# Design review: an antibody Fv against an EthD family reductase

The target was an EthD family reductase from Pseudomonadota: MIKITFCLTRLPHLSREAFQTYWRETHAPLVAARAELLKIRRYVQSHTLPDEAFAGLAASRAGPPAYDGVAELWWDRIEDLGSDDPAARRAGLELLEDERNFIDLAKSPIFLVEEHEIVRR

The starting binder was an antibody Fv: VH: QVQLVQSGAEVKKPGASVKVSCKAFGYTFTDSTIHWVRQAPGQGLEWVGWIHPKYGFTNYAQKFQGRVTMTRDTSISTAYMELSRLRSDDTAVYYCARDDISSLGFDIWGQGTMVTVSS VL: DIQMTQSPSSVSASVGDRVTIACRASESVGELLNWYQQRPGKAPQLLIYAADSLHSGVPSRFSGSGSGTDFTLTINSLQPEDFATYYCQQGFKYPLTFGGGTKLEIK

Every structure and outcome described here came from computation rather than experiment. Binder residues carry H: for the heavy chain or L: for the light, target residues have no prefix, and numbering is sequential along each chain.

The Fv sat across a largely helical face. CDR-H2 laid aromatic side chains against Leu14, Ala18, Thr21 and Tyr22. From CDR-H3, H:Ile101 and H:Leu104 rested along the helix bearing Glu94 and Glu97. The light chain met the same helix, pairing acidic residues with Arg89 and hydrogen bonding to Arg90 and Arg100. Each mutant was made from the best design so far, and its swaps were kept only if it outperformed that design.

## The loops around Tyr22, Leu96 and Arg100

The first mutant combined H:p.Tyr55Trp, H:p.Ser102Asp and L:p.Leu32Phe. H:Tyr55 had lain against Thr21 and Tyr22 and hydrogen bonded to Glu25, the H:Ser102 backbone had bonded to Arg90, and L:Leu32 had touched Leu96. Predicted affinity fell sharply relative to the start. No reliable pose emerged, so the contacts could not identify a cause.

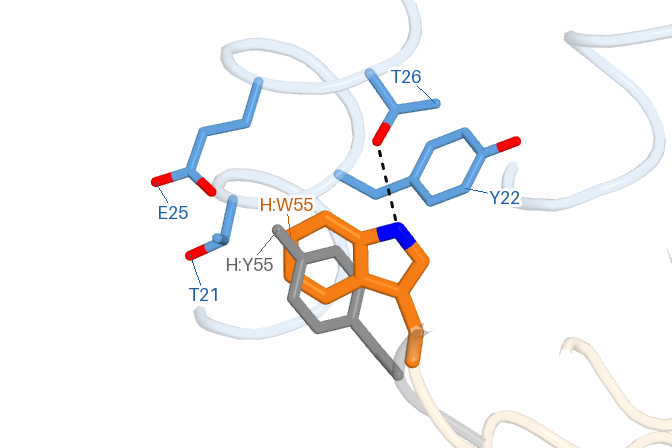
H:p.Tyr55Trp is shown near Thr21, Tyr22, Glu25 and Thr26, with the old side chain gray, the new one orange and target residues blue. Throughout, dashed lines are the polar contacts of just the one model drawn; the text counts only contacts that most of the models share.

L:p.Leu32Phe alone replaced the CDR-L1 leucine that touched Leu96. It was predicted to make little difference to binding. The ring kept Leu96 and also reached Leu93, but covering more hydrophobic surface brought no evident gain here.

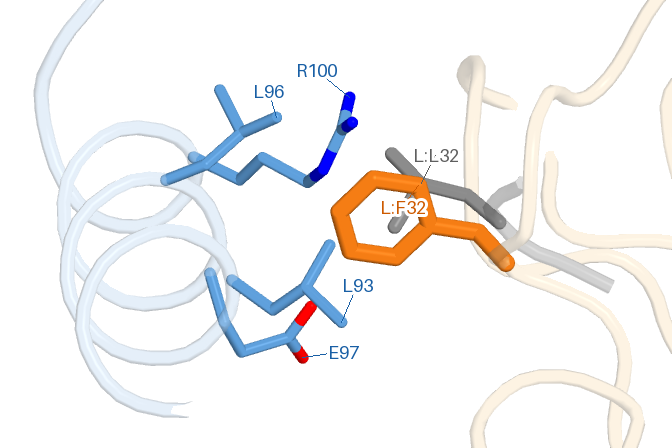
L:p.Leu32Phe is shown with Leu93, Leu96, Glu97 and Arg100.

L:p.Tyr94Arg replaced a CDR-L3 tyrosine that leaned on Arg100 and hydrogen bonded to its backbone. The computed effect on binding was strongly negative, and the Fv could not be placed with confidence. A positive charge beside Arg100 may have been unfavorable, though no dependable contacts supported that guess.

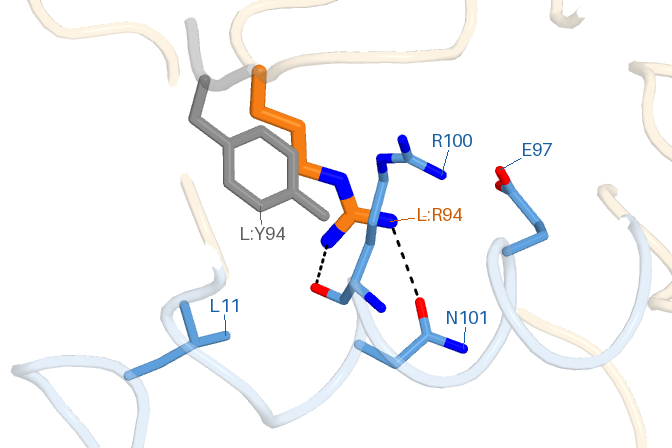
L:p.Tyr94Arg is shown with Leu11, Glu97, Arg100 and Asn101.

H:p.Trp50Leu, H:p.His52Tyr and H:p.Asp99Lys came together. H:Trp50 had touched Leu11 and Asn101, H:His52 had met Asn101 and hydrogen bonded to Tyr22, and H:Asp99 had sat near the like-charged Glu97. Modelled affinity dropped far below that of the start. The pose was uncertain, and any benefit of reversing the charge could not be separated from the reshaping of CDR-H2.

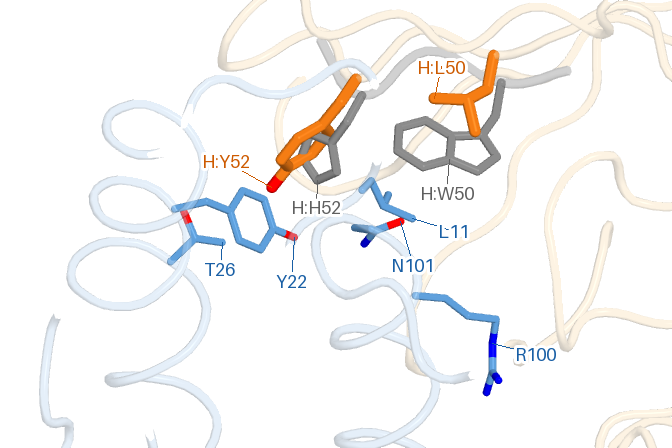
H:p.His52Tyr and H:p.Trp50Leu are shown with Leu11, Tyr22, Thr26, Arg100 and Asn101.

H:p.Tyr55Trp by itself enlarged the CDR-H2 ring that met Thr21, Tyr22 and Glu25. Binding was expected to stay about the same. Tryptophan lay against those residues and hydrogen bonded to Thr26 instead of Glu25, while H:Lys54 lost its own bond to Thr26. The gains and losses plausibly cancelled.

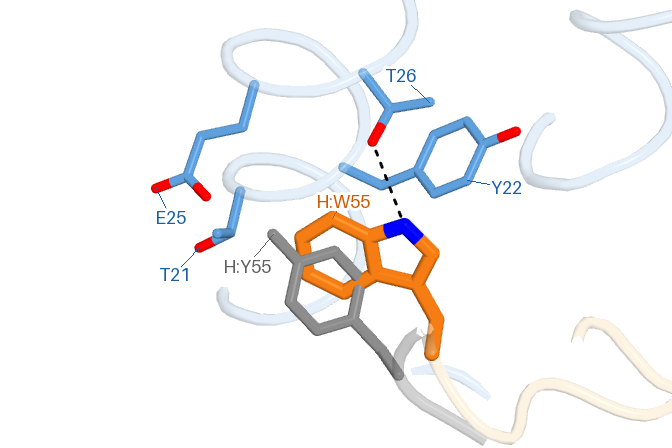
H:p.Tyr55Trp is shown with Thr21, Tyr22, Glu25 and Thr26.

## Along the helix from Arg90 to Asn101

L:p.Tyr49Asn changed a framework tyrosine that both rested on Arg90 and hydrogen bonded to it. The effect on predicted binding was positive, and this mutant became the best design so far. Asparagine kept the hydrogen bond without the ring contact, suggesting that a compact polar partner suited Arg90 better.

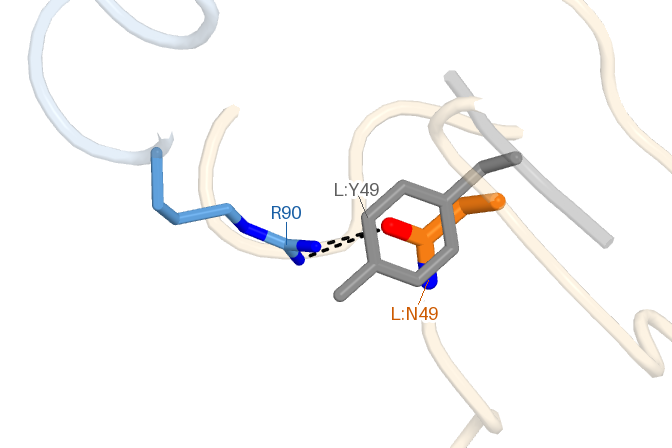
L:p.Tyr49Asn is shown with Arg90.

With L:Asn49 in place, L:p.Tyr94Arg again replaced the tyrosine lying against Arg100. Computed affinity decreased relative to the best design so far. Arginine preserved the Arg100 contacts and added a hydrogen bond to Asn101, but H:Trp50 lost touch with Leu11. That loss, or a positive charge with no salt bridge to the target, may have outweighed the new bond.

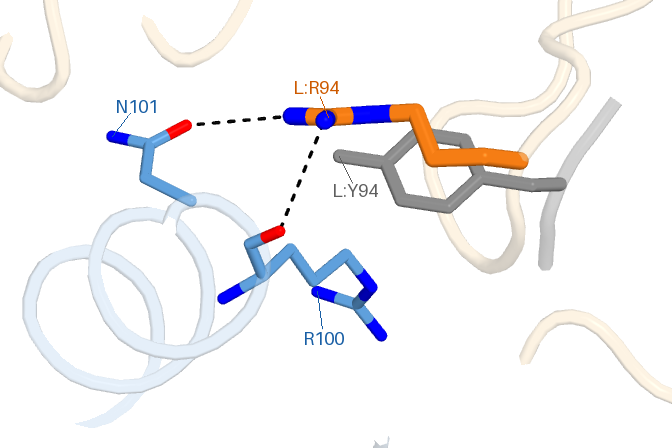
L:p.Tyr94Arg is shown with Arg100 and Asn101.

H:p.Ile101Val shortened the CDR-H3 residue nestled among Leu30, Glu94, Glu97 and Asp98. The swap was predicted to impair binding. Valine still touched Glu94 and Asp98 but no longer reached Leu30 or Glu97, so the extra carbon of isoleucine apparently helped fill this site.

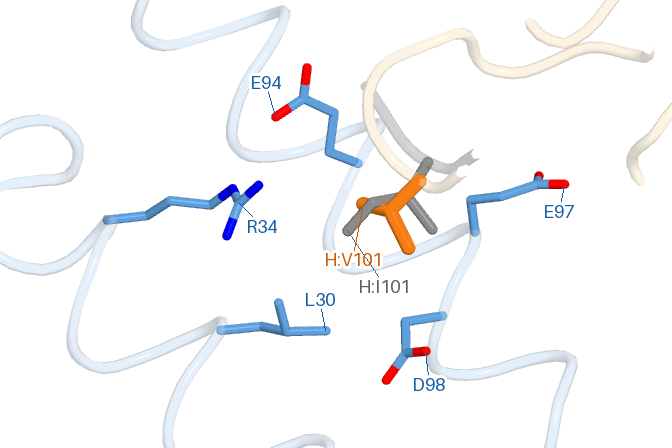
H:p.Ile101Val is shown with Leu30, Arg34, Glu94, Glu97 and Asp98.

The next mutant joined H:p.Tyr55Trp, H:p.Asp99Leu and L:p.Tyr94Arg. H:Tyr55 had contacted Thr21, Tyr22 and Glu25, H:Asp99 in CDR-H3 had faced Glu97, and L:Tyr94 had held Arg100. The combined effect on modelled binding was positive, and all three swaps were carried forward.

H:Trp55 again bonded to Thr26, and H:Leu99 rested against Glu97. L:Arg94 contacted Arg100 and Asn101 as before, but now also formed a salt bridge with Glu97. Elsewhere, H:Trp50 left Leu11, and the hydrogen bonds from H:His52 to Tyr22 and from H:Lys54 to Thr26 disappeared. Removing the aspartate may have relieved repulsion and freed the arginine to pair with Glu97. H:p.Asp99Leu was never tried alone, however, so the credit belonged to the combination.

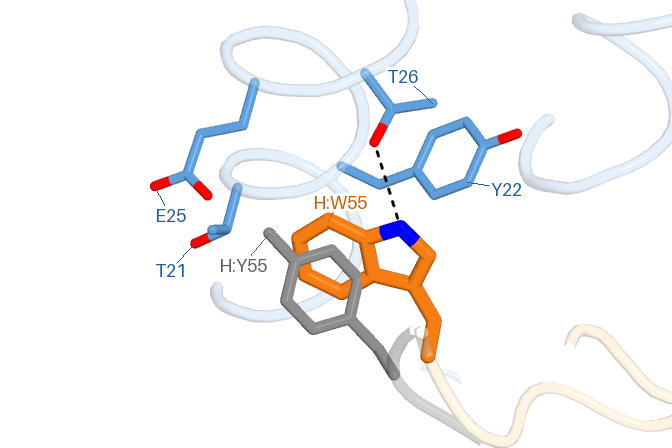
H:p.Tyr55Trp is shown with Thr21, Tyr22, Glu25 and Thr26.

## The surfaces around Leu93 and Leu30

L:p.Leu32Phe was tried in this new background, where the leucine touched Leu93. Predicted affinity increased relative to the best design so far, and the swap was kept. Phenylalanine spanned Leu93, Leu96 and Arg100. The Arg100 contact had been absent when the same swap was neutral, so the intervening changes may have given the ring a better seat.

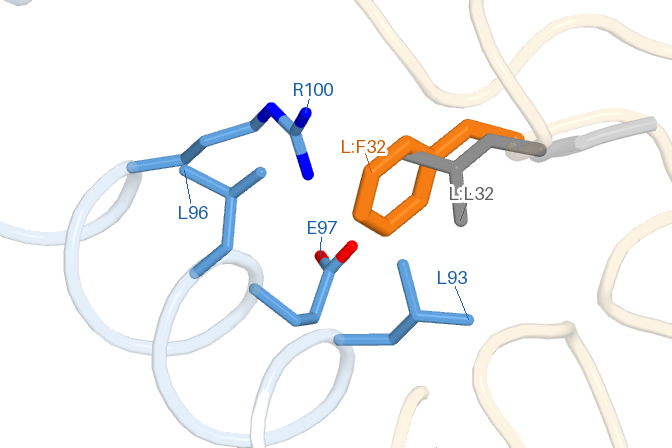
L:p.Leu32Phe is shown with Leu93, Leu96, Glu97 and Arg100.

H:p.Leu99Arg, H:p.Ile101Arg and L:p.Asn49Trp were made together. By then H:Leu99 only grazed Glu97, while H:Ile101 still sat between Leu30 and the acidic residues, and L:Asn49 bonded to Arg90. The set was expected to impair binding severely, and it gave no trustworthy pose. Crowding by the larger side chains was plausible, but no single swap could be blamed.

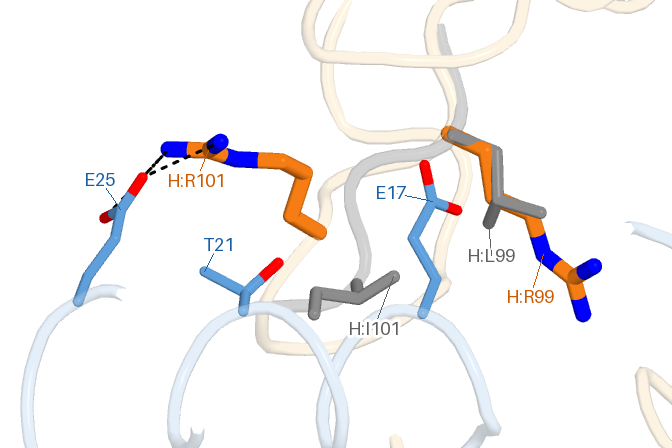
H:p.Ile101Arg and H:p.Leu99Arg are shown with Glu17, Thr21 and Glu25, the earlier binder overlaid on the new pose.

H:p.Ile101Thr put a small polar residue where isoleucine met Leu30, Glu94, Glu97 and Asp98. Its computed effect on binding was strongly negative. Threonine retained only Glu94, and L:Arg94 lost its bond to Asn101. Threonine resembles valine in shape, so polarity probably added to the cost of shortening, although the two were tried in different backgrounds.

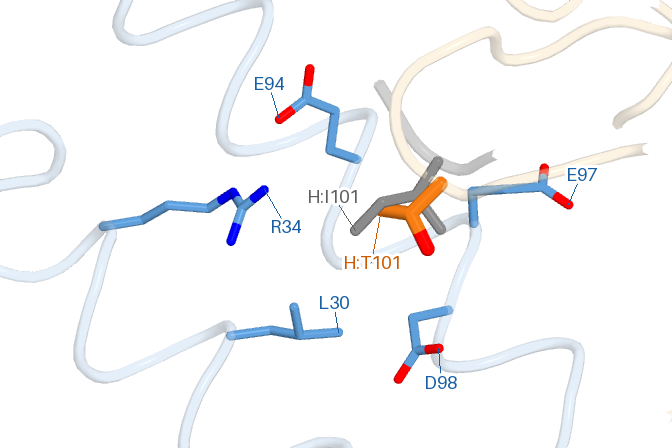
H:p.Ile101Thr is shown with Leu30, Arg34, Glu94, Glu97 and Asp98.

## Across CDR-H2, CDR-L3 and CDR-H3

H:p.Phe57Tyr added a hydroxyl to the CDR-H2 ring that covered Leu14, Ala18 and Tyr22. Modelled affinity decreased relative to the best design so far. Tyrosine kept those neighbors and gained a hydrogen bond to the Ala18 backbone, so the contacts did not explain the decline. Stripping water from the hydroxyl may have cost more than the bond returned.

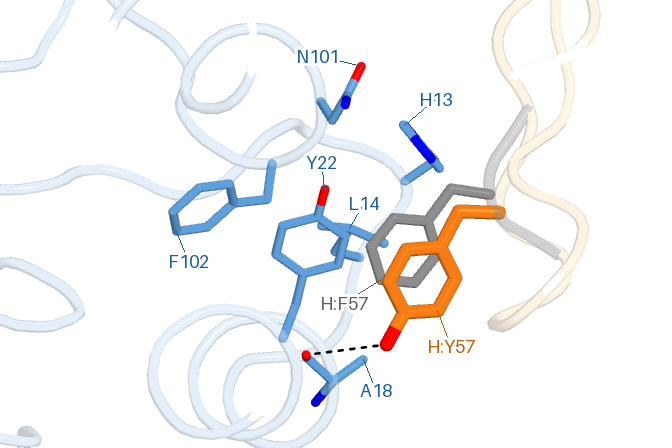
H:p.Phe57Tyr is shown with His13, Leu14, Ala18 and Tyr22.

L:p.Phe92Gln changed a CDR-L3 residue that bonded to Arg100 through its own backbone. It was predicted to leave binding essentially unchanged. Glutamine kept that bond and added a side-chain hydrogen bond to Arg100, which perhaps gained little in competition with water.

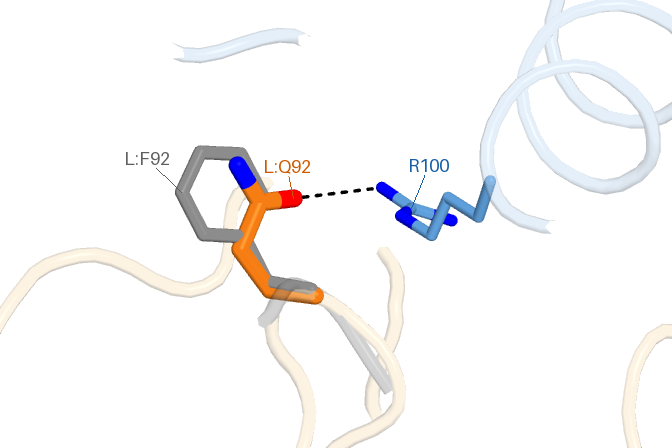
L:p.Phe92Gln is shown with Arg100.

H:p.Trp55Tyr reverted the tryptophan that covered Thr21, Tyr22, Glu25 and Thr26 and hydrogen bonded to the last. The effect on computed binding was neutral, so tryptophan stayed. Tyrosine touched Tyr22 and Thr26 and kept the hydrogen bond, suggesting that either ring supplied what mattered.

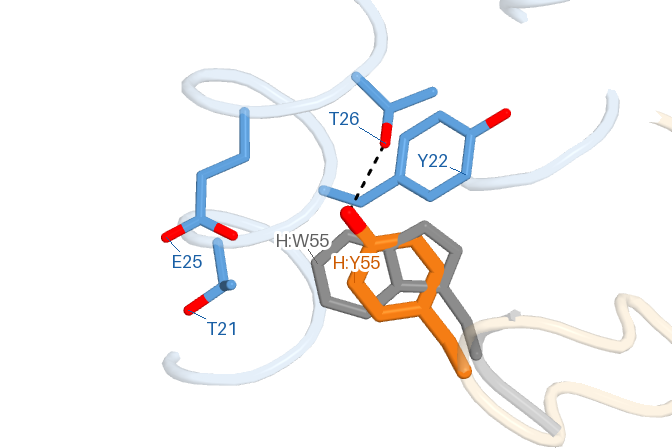
H:p.Trp55Tyr is shown with Thr21, Tyr22, Glu25 and Thr26.

H:p.Ile101Asn introduced an amide where isoleucine touched Leu30, Glu94, Glu97 and Asp98. Predicted affinity fell far below that of the best design so far. The pose was too uncertain to interpret, but the result fitted a need for nonpolar bulk at this position.

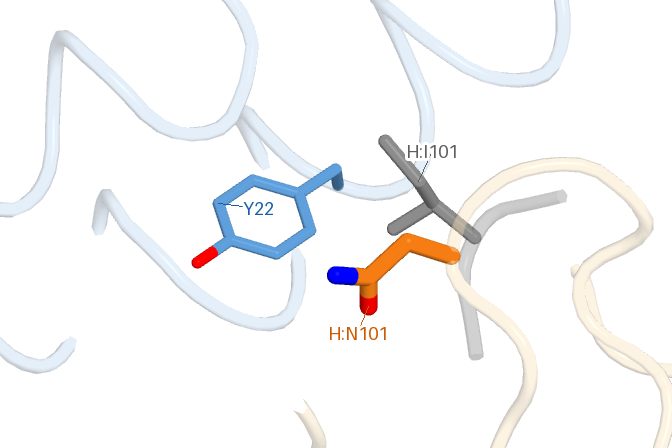
H:p.Ile101Asn is shown with Tyr22, the earlier binder overlaid on the new pose.

H:p.Trp55Arg was combined with the reversions L:p.Asn49Tyr and L:p.Arg94Tyr. H:Trp55 had covered the patch around Tyr22, L:Asn49 had bonded to Arg90, and L:Arg94 had linked Glu97, Arg100 and Asn101. These swaps were expected to weaken binding greatly, and no dependable pose remained. Losing an aromatic ring, the compact amide and the salt bridge could each have contributed.

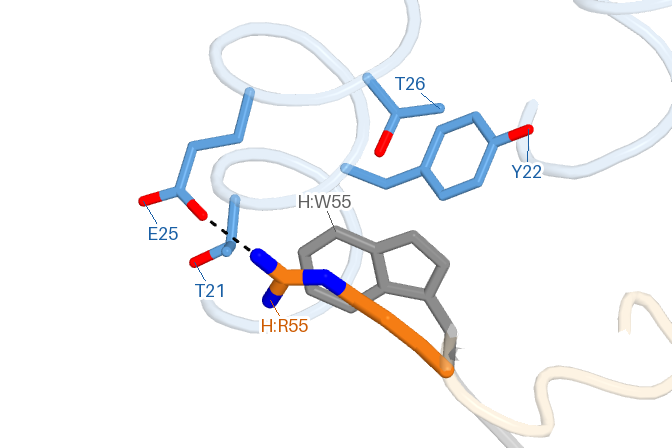
H:p.Trp55Arg is shown with Thr21, Tyr22, Glu25 and Thr26.

## The whole interface

The best design overall carried H:p.Tyr55Trp, H:p.Asp99Leu, L:p.Leu32Phe, L:p.Tyr49Asn and L:p.Tyr94Arg. Its predicted binding was far better than that of the start, and its interface was modelled with confidence.

Its sequence was: VH: QVQLVQSGAEVKKPGASVKVSCKAFGYTFTDSTIHWVRQAPGQGLEWVGWIHPKWGFTNYAQKFQGRVTMTRDTSISTAYMELSRLRSDDTAVYYCARLDISSLGFDIWGQGTMVTVSS VL: DIQMTQSPSSVSASVGDRVTIACRASESVGEFLNWYQQRPGKAPQLLINAADSLHSGVPSRFSGSGSGTDFTLTINSLQPEDFATYYCQQGFKRPLTFGGGTKLEIK

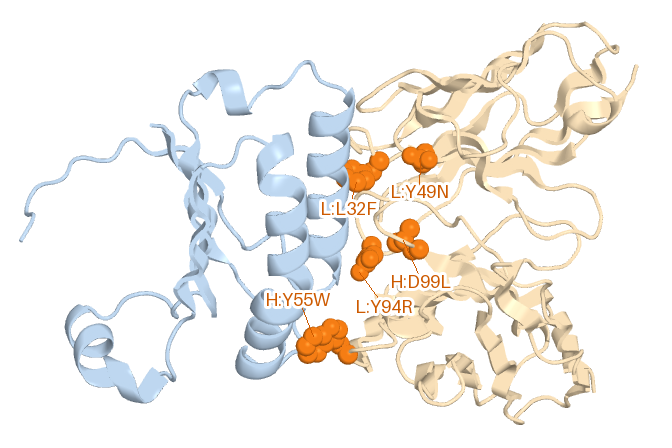
The final complex is shown with the target pale blue, the binder pale orange and side chains that differ from the start as orange spheres.

The predictions favored a nonpolar center, with H:Ile101 reaching from Leu30 to the acidic helix and the unvaried H:Leu104 alongside. Around Tyr22 they favored aromatic rings, namely H:Phe57 and either H:Trp55 or H:Tyr55. Near Glu97 they preferred uncharged H:Leu99 together with positive L:Arg94, and in that setting L:Phe32 improved the coverage of Leu93, Leu96 and Arg100. Arg90 was best served by the small polar L:Asn49, while Arg89 kept an acidic partner in L:Glu31. L:Phe92 contributed through its backbone and tolerated glutamine.

The predictions argued against shorter or polar replacements for H:Ile101, a hydroxyl on H:Phe57, and L:Arg94 while H:Asp99 remained. An added hydrogen bond was no assurance of a gain, and swaps that were neutral or harmful in one background deserved another look once their neighbors had changed.